The target is a uracil-DNA glycosylase-like domain-containing protein from Janthinobacterium sp. AD80.

Target sequence: MGRGNRQADWLMLASSPSRAEEREGRALPGEQGILLDNMLKAIAVDAASEAYVTHLLKCRPLDEAGQERLPTEAESAACRPYVEREMALLQPRTILTLGSMAAAGINPGEKPVRGTVRQLGGASVIATFHPEMLLQDETGKAKARAWADLCLAKSAHGE

Starting binder: MTLEEFVKKLKNEKDNYEAADMLSDWLEEQGLSKKQRSKVYDVMFSKPSKSPFEHIVENYDEIKKIIEER

Here is the predicted structure of the unmutated complex.
């Protein structure tokens, strides 16, 4: 299950939960959550009241050795109805995909291009970096690009 | 290039993606420590803004202080 306001206008979508997220039962806890909340704050979006955070996959894809792996197309397709239901109930105006896997997975068969606004149903979809990547960004280049992604998302959202 | 000169150049850039690249490149050229660079980006993520240019202008004194920190 995701976190945040289940009637929010903003949807933050990651690909799959981390081990920590599964253990805690919360999407994006700790430093990643603080960073995400600050990213939203930078564009005047309150994470608790105006956003909802969830995942495309509802569990971690693991290989035979118990190590995290990329999901298969079948796994993504099997989880699709759940995220589609969340979107139908939430009816967000703007979706921000966090990381390349989420950007690719939300609309299979279409290659995401950062810096563009895609449409999915009645929502604008903007791709940006996952907070985990941004926390590891030593040069600041990814953070600067993420900030530009947020500006684009805010513009697409309107008021 | 000084911060003042950079801000004047950034003012004319309407594409936020180009402005973000200009900012990251300019900061790299300043020879800032990782701590100084991190503080500048923390300022960028701390307040609402419409563009990279407006963010820097609204926080000019704080950013200047970070860059000049010794």
């Amino acid at each position: 299950m995701g976190r945040g306001n289940r009637q929010a206008d903003w949807l933050m979508l990651a690909s799959s939960p981390s081990r920590a997220e599964e253990r805690e039962g919360r999407a994006l806890p700790g430093e990643q959550g603080i960073l995400l909340d600050n990213m939203l704050k930078a564009i005047a979006v309150d994470a608790a009241s105006e956003a909802y955070v969830t995942h495309l996959l509802k569990c971690r894809p693991l290989d035979e050795a118990g190590q995290e792996r990329l999901p298969t197309e079948a796994e993504s397709a099997a989880c699709r109805p759940y995220v589609e239901r969340e979107m139908a109930l939430l009816q967000p105006r703007t979706i921000l995909t966090l990381g390349s896997m989420a950007a690719a997975g939300i609309n299979p068969g279409e290659k995401p291009v950062r810096g563009t606004v895609r449409q999915l149903g009645g929502a604008s979809v903007i791709a940006t970096f996952h907070p985990e990547m941004l926390l590891q960004d030593e040069t600041g280049k990814a953070k600067a690009r993420a900030w530009a992604d947020l500006c684009l998302a805010k513009s697409a959202h309107g008021e | 290039m000084t911060l003042e000169e950079f801000v004047k150049k950034l003012k004319n850039e309407k594409d936020n993606y180009e402005a973000a690249d200009m900012l990251s490149d300019w900061l790299e050229e300043q020879g800032l420590s990782k701590k100084q660079r991190s503080k500048v980006y923390d300022v960028m993520f701390s307040k609402p803004s419409k563009s990279p240019f407006e963010h820097i202008v609204e926080n000019y004194d704080e950013i200047k202080k970070i860059i000049e920190e010794r």

Every structure here is a computed model, and every binding outcome is a prediction rather than a measurement.

The first step is F45->A, in the binder's third helix, where F45 rests against the target's M39, A42, K143 and W147. Does binding get worse or better?

Prediction: worse, most likely. The variant cannot be placed reliably on the target, probably because a methyl group cannot fill the ring's space. The starting binder remains the template, the best design so far, on which the next step builds.

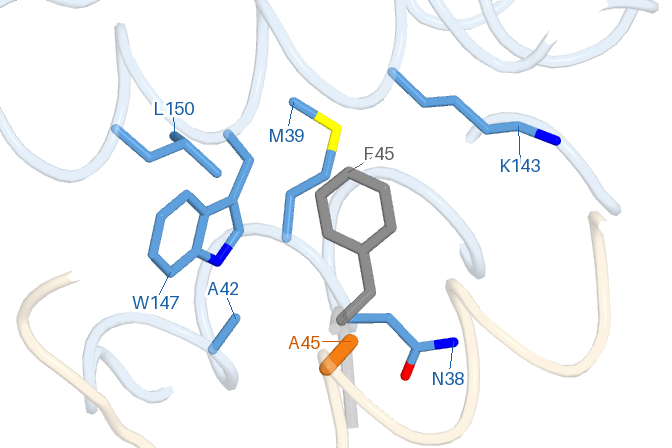
F45->A among the target's M39, A42, K143 and W147, with the old side chain gray, the new one orange and target residues blue. In every panel, a dashed line is a polar contact in that particular model; the text goes by what most predictions agree on, which may be fewer bonds.

The template's R37 grazes the target's E138 and T139, while Y41 hydrogen-bonds to the target's G140 backbone and touches K143 and A144. Will R37->Q + Y41->H + F45->Y let the binder engage more strongly?

Prediction: yes, far more strongly. Q37 settles against the target's T139, H41 hydrogen-bonds to the backbone of T139 and G140, and Y45 to that of K143. The binder's S38 gains a backbone bond to T139, though its D25 loses a salt bridge to K141. Satisfying exposed target backbone plausibly helps, but the swaps share the credit. This becomes the template.

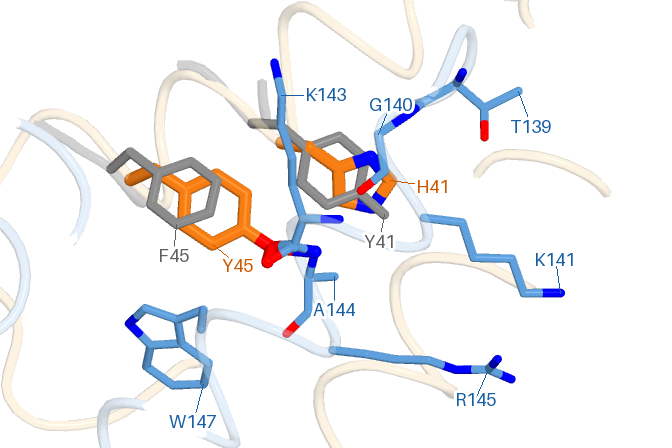
F45->Y and Y41->H beside the target's T139, G140, K143 and W147.

Now the binder's D21 and D42 form salt bridges with the target's R145 and K143, and Y45 lies against K143, A144 and W147. Is D21->Q + D42->E + Y45->F enhancing, neutral or detrimental for affinity?

Prediction: strongly detrimental. No dependable complex emerges. Losing a charge, lengthening an acid or removing the tyrosine hydroxyl could each be responsible.

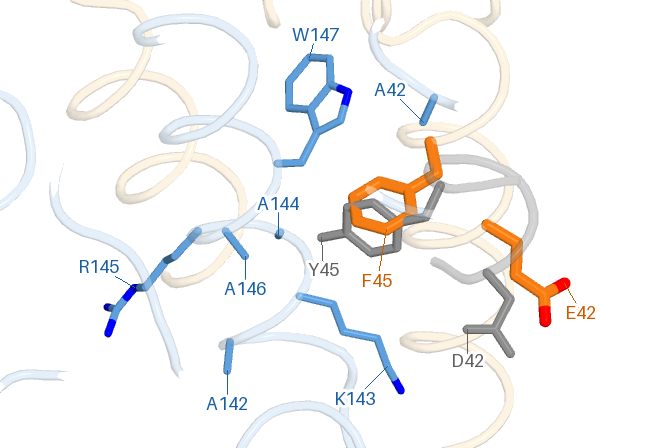
Y45->F and D42->E near the target's K143, A144 and W147.

The binder's S24 touches the target's K141, D42 pairs with K143, and the loop residue P48 skims the target's K41 and A42. Weaker or stronger: the binder with S24->T + D42->E + P48->A?

Prediction: weaker. T24 still touches K141, and A48 gains a backbone bond to the target's A42 and contact with W147. E42, however, has no lasting partner, suggesting that the right charge also needs the right reach.

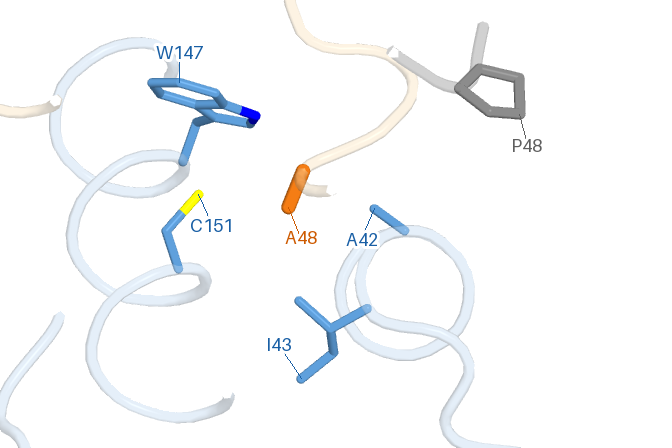
P48->A near the target's A42 and W147, with the old binder overlaid on the new pose.

In the template, D25 only brushes the target's K141, while D42 and Y45 both hold K143. Can you tell whether binding gets worse or better with D25->Y + D42->M + Y45->L?

Prediction: worse, most likely. Y25 finds no stable contact, M42 touches the target's L35 and K143, and L45 nestles among M39, K143, A146 and W147. The extra hydrophobic contact apparently fails to repay the lost salt bridge and hydrogen bond.

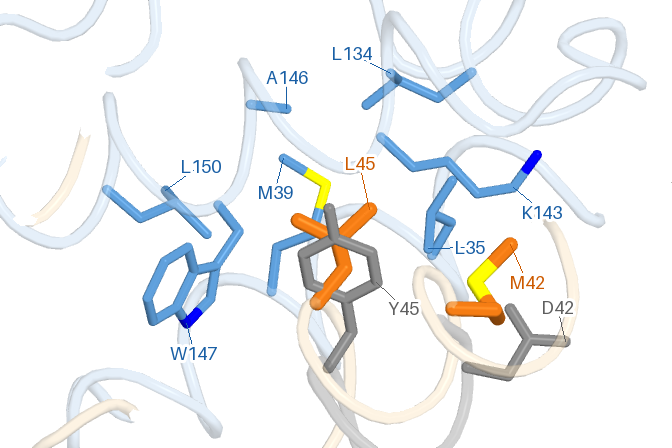
Y45->L and D42->M among the target's L35, M39, K143 and W147.

Consider the binder's Y45 alone, with its ring against the target's W147 and its bond to the K143 backbone. Will Y45->G tighten the hold?

Prediction: no, it loosens greatly. The model gives no trustworthy arrangement. Glycine removes the entire side chain and tends to destabilize helices, and both effects may count.

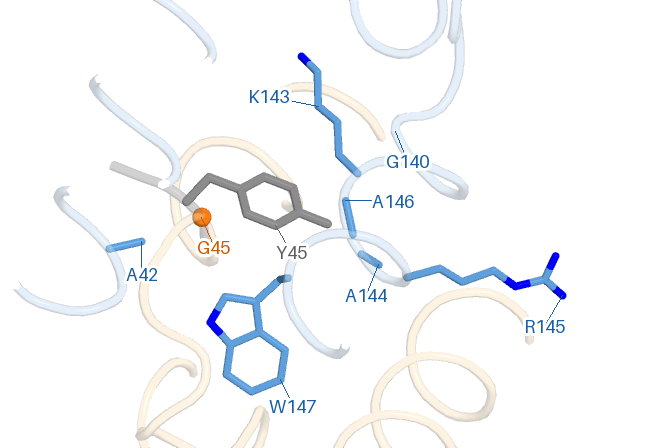
Y45->G overlaid on the template's pose, near the target's K143, A144 and W147.

The binder's S38, in the third helix, touches the target's T139 and bonds to it backbone to backbone. How would you classify S38->R: enhancing, neutral or detrimental?

Prediction: detrimental. R38 keeps those contacts and adds hydrogen bonds to the backbone of the target's L135 and D137. It also brings a positive charge close to K143, and repulsion may outweigh the gain.

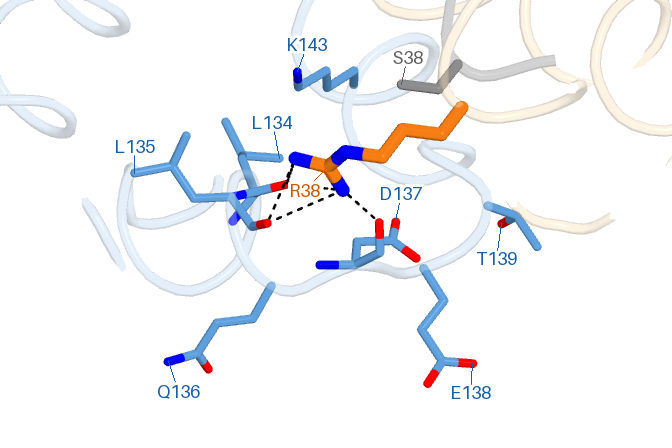
S38->R near the target's L135, D137, T139 and K143.

In the binder's second helix, Y17 lies against the target's G115, A148 and D149, hydrogen-bonding to the last. S24 and P48 retain their contacts. Weaker or stronger with Y17->L + S24->N + P48->A?

Prediction: weaker. L17 touches the target's R114, G115 and A148, while N24 and A48 bond to the target backbone at K141 and A42. Leucine cannot hydrogen-bond to D149, a plausible cost, though this step does not isolate it.

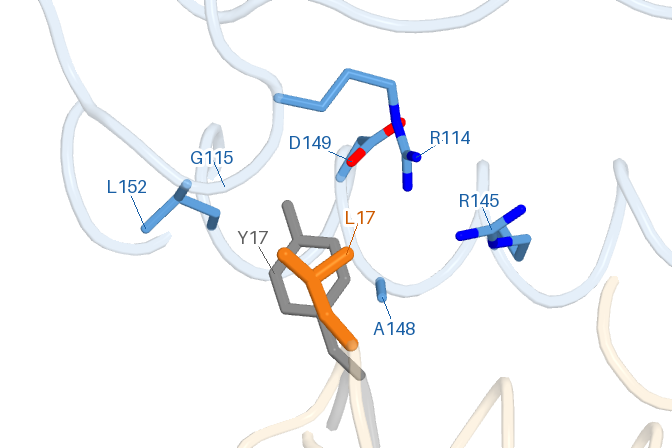
Y17->L beside the target's R114, G115, A148 and D149.

Next to Y17, the binder's N16 leans on the target's W147, while Q37 meets T139. Does binding get worse or better with N16->Q + Y17->W + Q37->R?

Prediction: much worse, most likely. The binder's position becomes uncertain. All three side chains grow, so crowding is possible, but there are no contacts to confirm it.

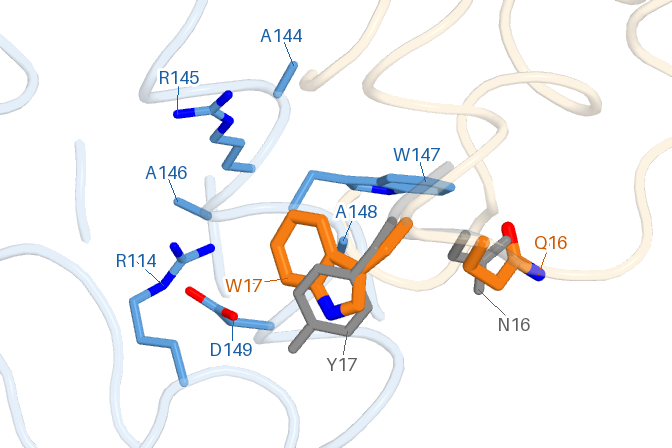
Y17->W and N16->Q overlaid on the template's pose, near the target's W147, A148 and D149.

The binder's small S24 sits against the target's positively charged K141. Will S24->E let the binder engage more strongly?

Prediction: no, far less strongly. Despite the prospect of a salt bridge, no convincing complex forms. Perhaps this spot has little room for anything larger than serine.

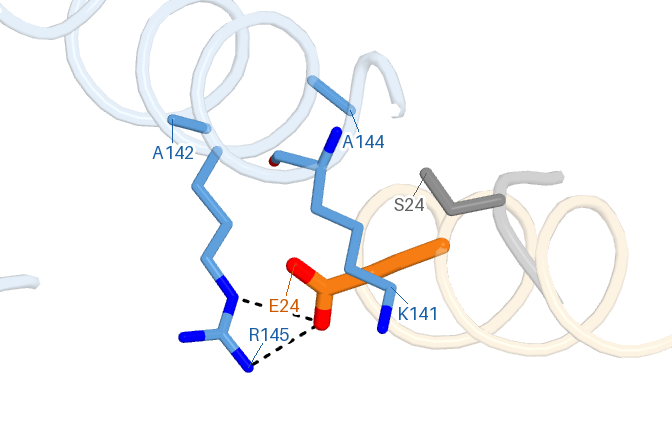
S24->E near the target's K141, A144 and R145.

Along that helix, D21 pairs with the target's R145, and S24 and, more faintly, D25 touch K141. Is D21->A + S24->P + D25->N enhancing, neutral or detrimental?

Prediction: strongly detrimental. The binder has no well-defined placement. Two negative charges vanish opposite a positive patch, and proline may distort the helix.

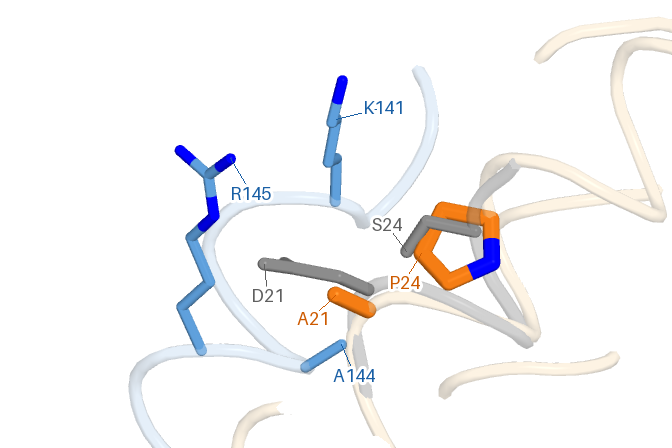
S24->P and D21->A overlaid on the template's pose, near the target's K141 and R145.

The binder's M44 lightly contacts the target's A42 and W147, Q37 meets T139, and Y45 lies between K143 and W147. Weaker or stronger with Q37->F + M44->I + Y45->R?

Prediction: much weaker. No reliable binding mode appears. Arginine would put a positive charge beside the target's K143, though either companion swap could also hurt.

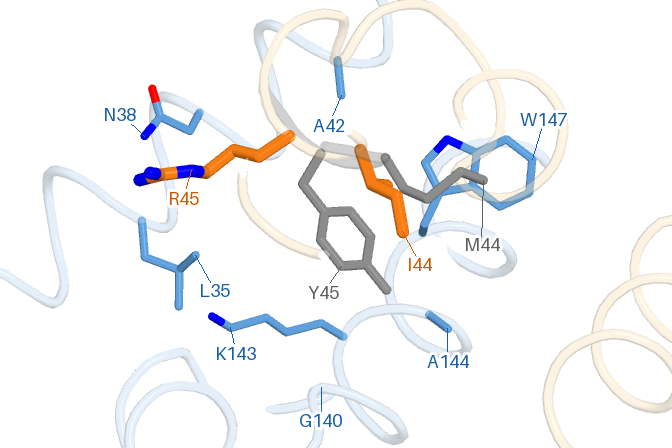
Y45->R and M44->I overlaid on the template's pose, near the target's A42, K143 and W147.

Take the binder's Q37 by itself, resting on the target's T139. Does binding get worse or better with Q37->T?

Prediction: much worse, most likely. The complex cannot be modelled with confidence. Threonine is shorter and less suited to helices, but one modest contact hardly explains so large an effect.

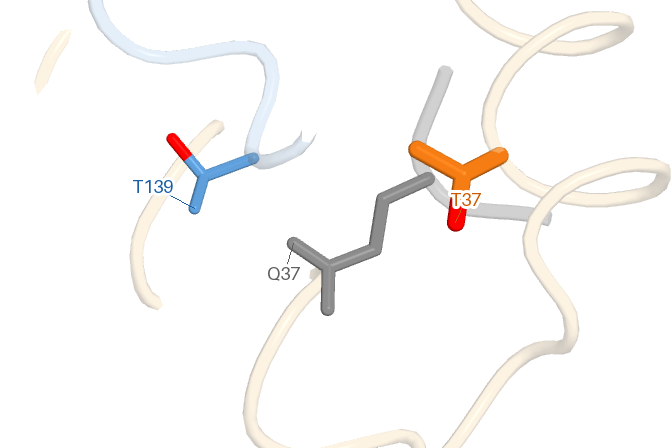
Q37->T beside the target's T139.

The binder's loop residue S49 grazes the target's A42 and W147, while S24 and Q37 touch K141 and T139. Will S24->K + Q37->H + S49->F strengthen binding?

Prediction: no, it weakens greatly. No credible docked structure results. Lysine facing the target's K141 may be repelled, and phenylalanine may crowd the loop.

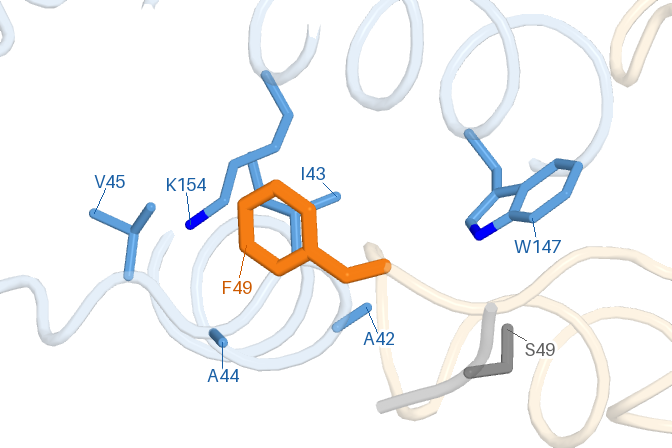
S49->F overlaid on the template's pose, near the target's A42, I43 and W147.

Recall that the binder's N16 contacts the target's W147, and that D21 and D42 pair with R145 and K143. How would you classify N16->S + D21->E + D42->Q?

Prediction: strongly detrimental. The model settles on no firm arrangement. One acid is lengthened and the other neutralized, so both salt bridges may suffer, and serine offers W147 less surface.

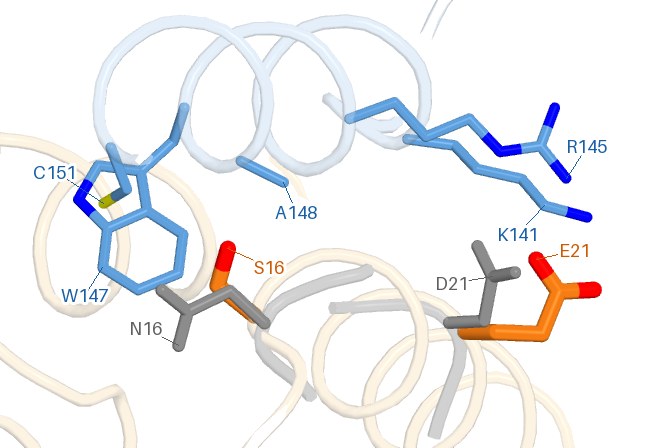
N16->S and D21->E overlaid on the template's pose, near the target's R145 and W147.

In the binder's fourth helix, P52 rests against the target's W147. Weaker or stronger: the binder with P52->M?

Prediction: stronger. M52 keeps that contact, while the binder's N16 gains the target's C151 and Y45 gains the target's N38 and A42. Flexible, nonpolar methionine may fit the tryptophan better and let the whole interface settle closer. This becomes the template.

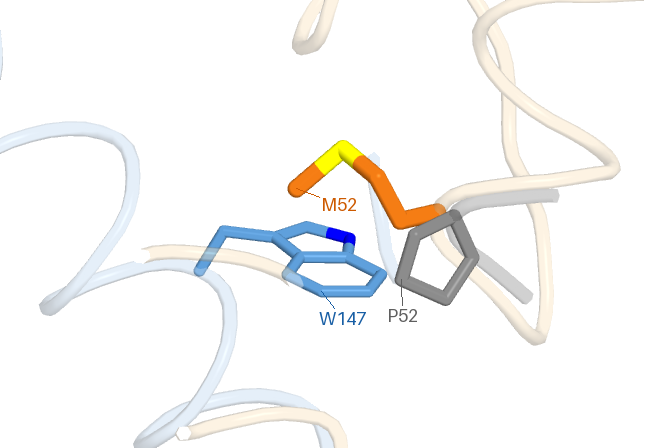
P52->M beside the target's W147.

The binder's H41 hydrogen-bonds to the backbone of the target's T139 and G140 and touches A144. Does binding get worse or better with H41->F?

Prediction: much worse, most likely. F41 contacts the target's G140, K143 and A144, but its ring cannot make those hydrogen bonds. The binder's K34 and S38 also lose T139, suggesting that histidine's nitrogens secure this target loop.

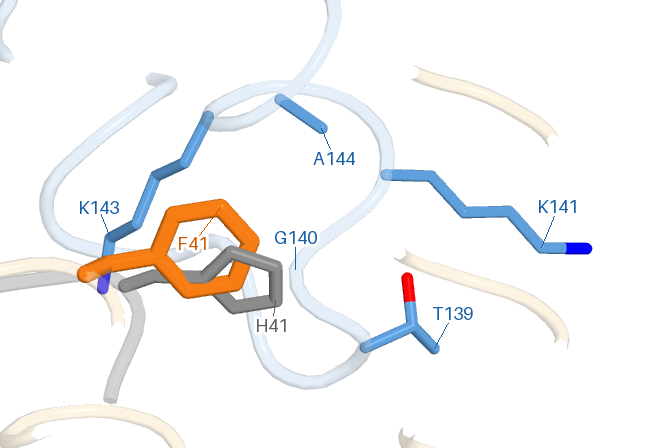
H41->F near the target's T139, G140, K143 and A144.

The template's Y45 now touches the target's L35, N38, M39, A42 and W147 and bonds to the K143 backbone. Q37 meets T139, and S49 has a backbone bond to the target's A42. Will Q37->K + Y45->F + S49->A improve the grip?

Prediction: no, it is far weaker. K37 and A49 preserve their predecessors' contacts, but F45 retains only the target's A42 and W147, and the binder's K34 and S38 lose T139. The missing hydroxyl is a reasonable suspect, though it is never removed alone.

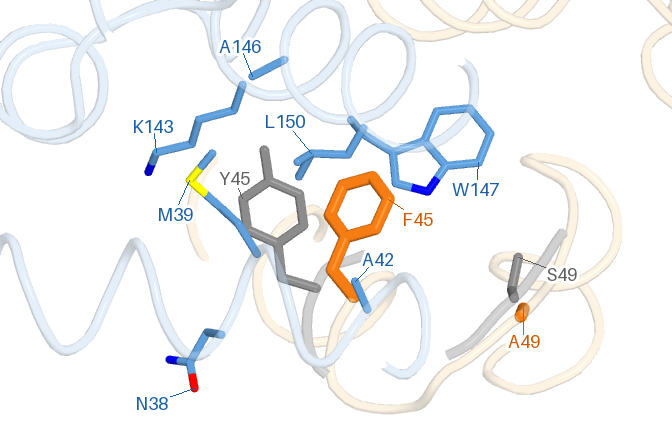
Y45->F and S49->A near the target's M39, A42, K143 and W147.

The binder's S51 sits in a loop, just within reach of the target's W147. Is S51->T enhancing, neutral or detrimental?

Prediction: about neutral. T51 touches W147 just as lightly, so the added methyl group seems to matter little. The template stays.

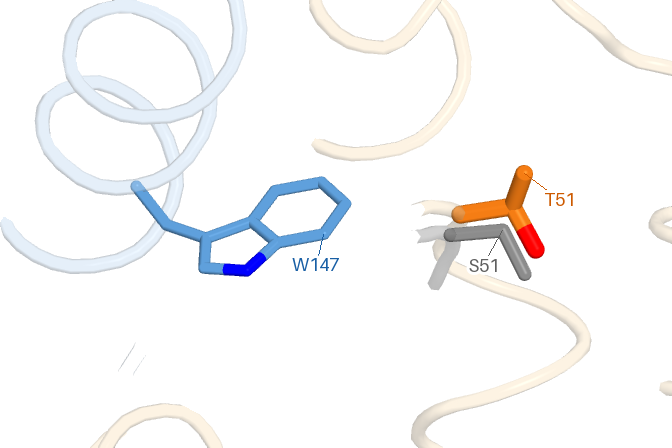
S51->T beside the target's W147.

The best design overall carries R37->Q + Y41->H + F45->Y + P52->M. Its modelled interface is confident, and it is predicted to bind far better than the starting binder.

Final binder: MTLEEFVKKLKNEKDNYEAADMLSDWLEEQGLSKKQQSKVHDVMYSKPSKSMFEHIVENYDEIKKIIEER

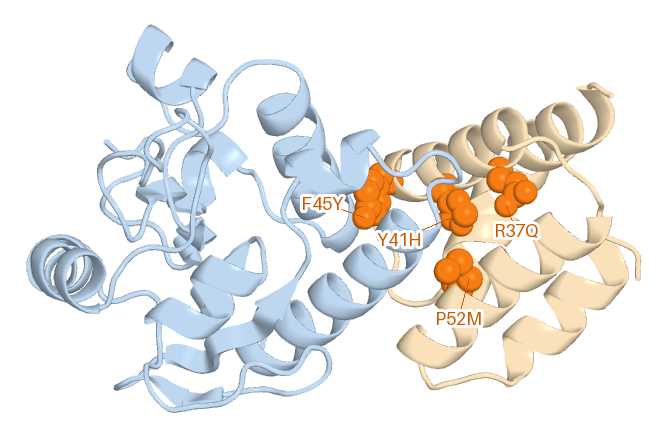
The final complex, with the target pale blue, the binder pale orange and side chains that differ from the start as orange spheres.

What, then, does this target want? The predictions favor rings that also hydrogen-bond: tyrosine at binder position 45, between the target's K143 and W147; histidine at 41, against the T139 and G140 backbone; and, less directly tested, tyrosine at 17, facing D149. Around the target's W147 they favor methionine at binder position 52, with N16 alongside. At the target's T139 they favor the binder's Q37 and S38, with K34 pairing with the neighboring E138.

They also favor aspartates at binder positions 21 and 42, opposite the target's R145 and K143, although these change only alongside other swaps, and a small serine at 24. They argue against emptying position 45, trading the polar rings for purely hydrophobic side chains, enlarging position 24, or placing positive charge near the target's K143.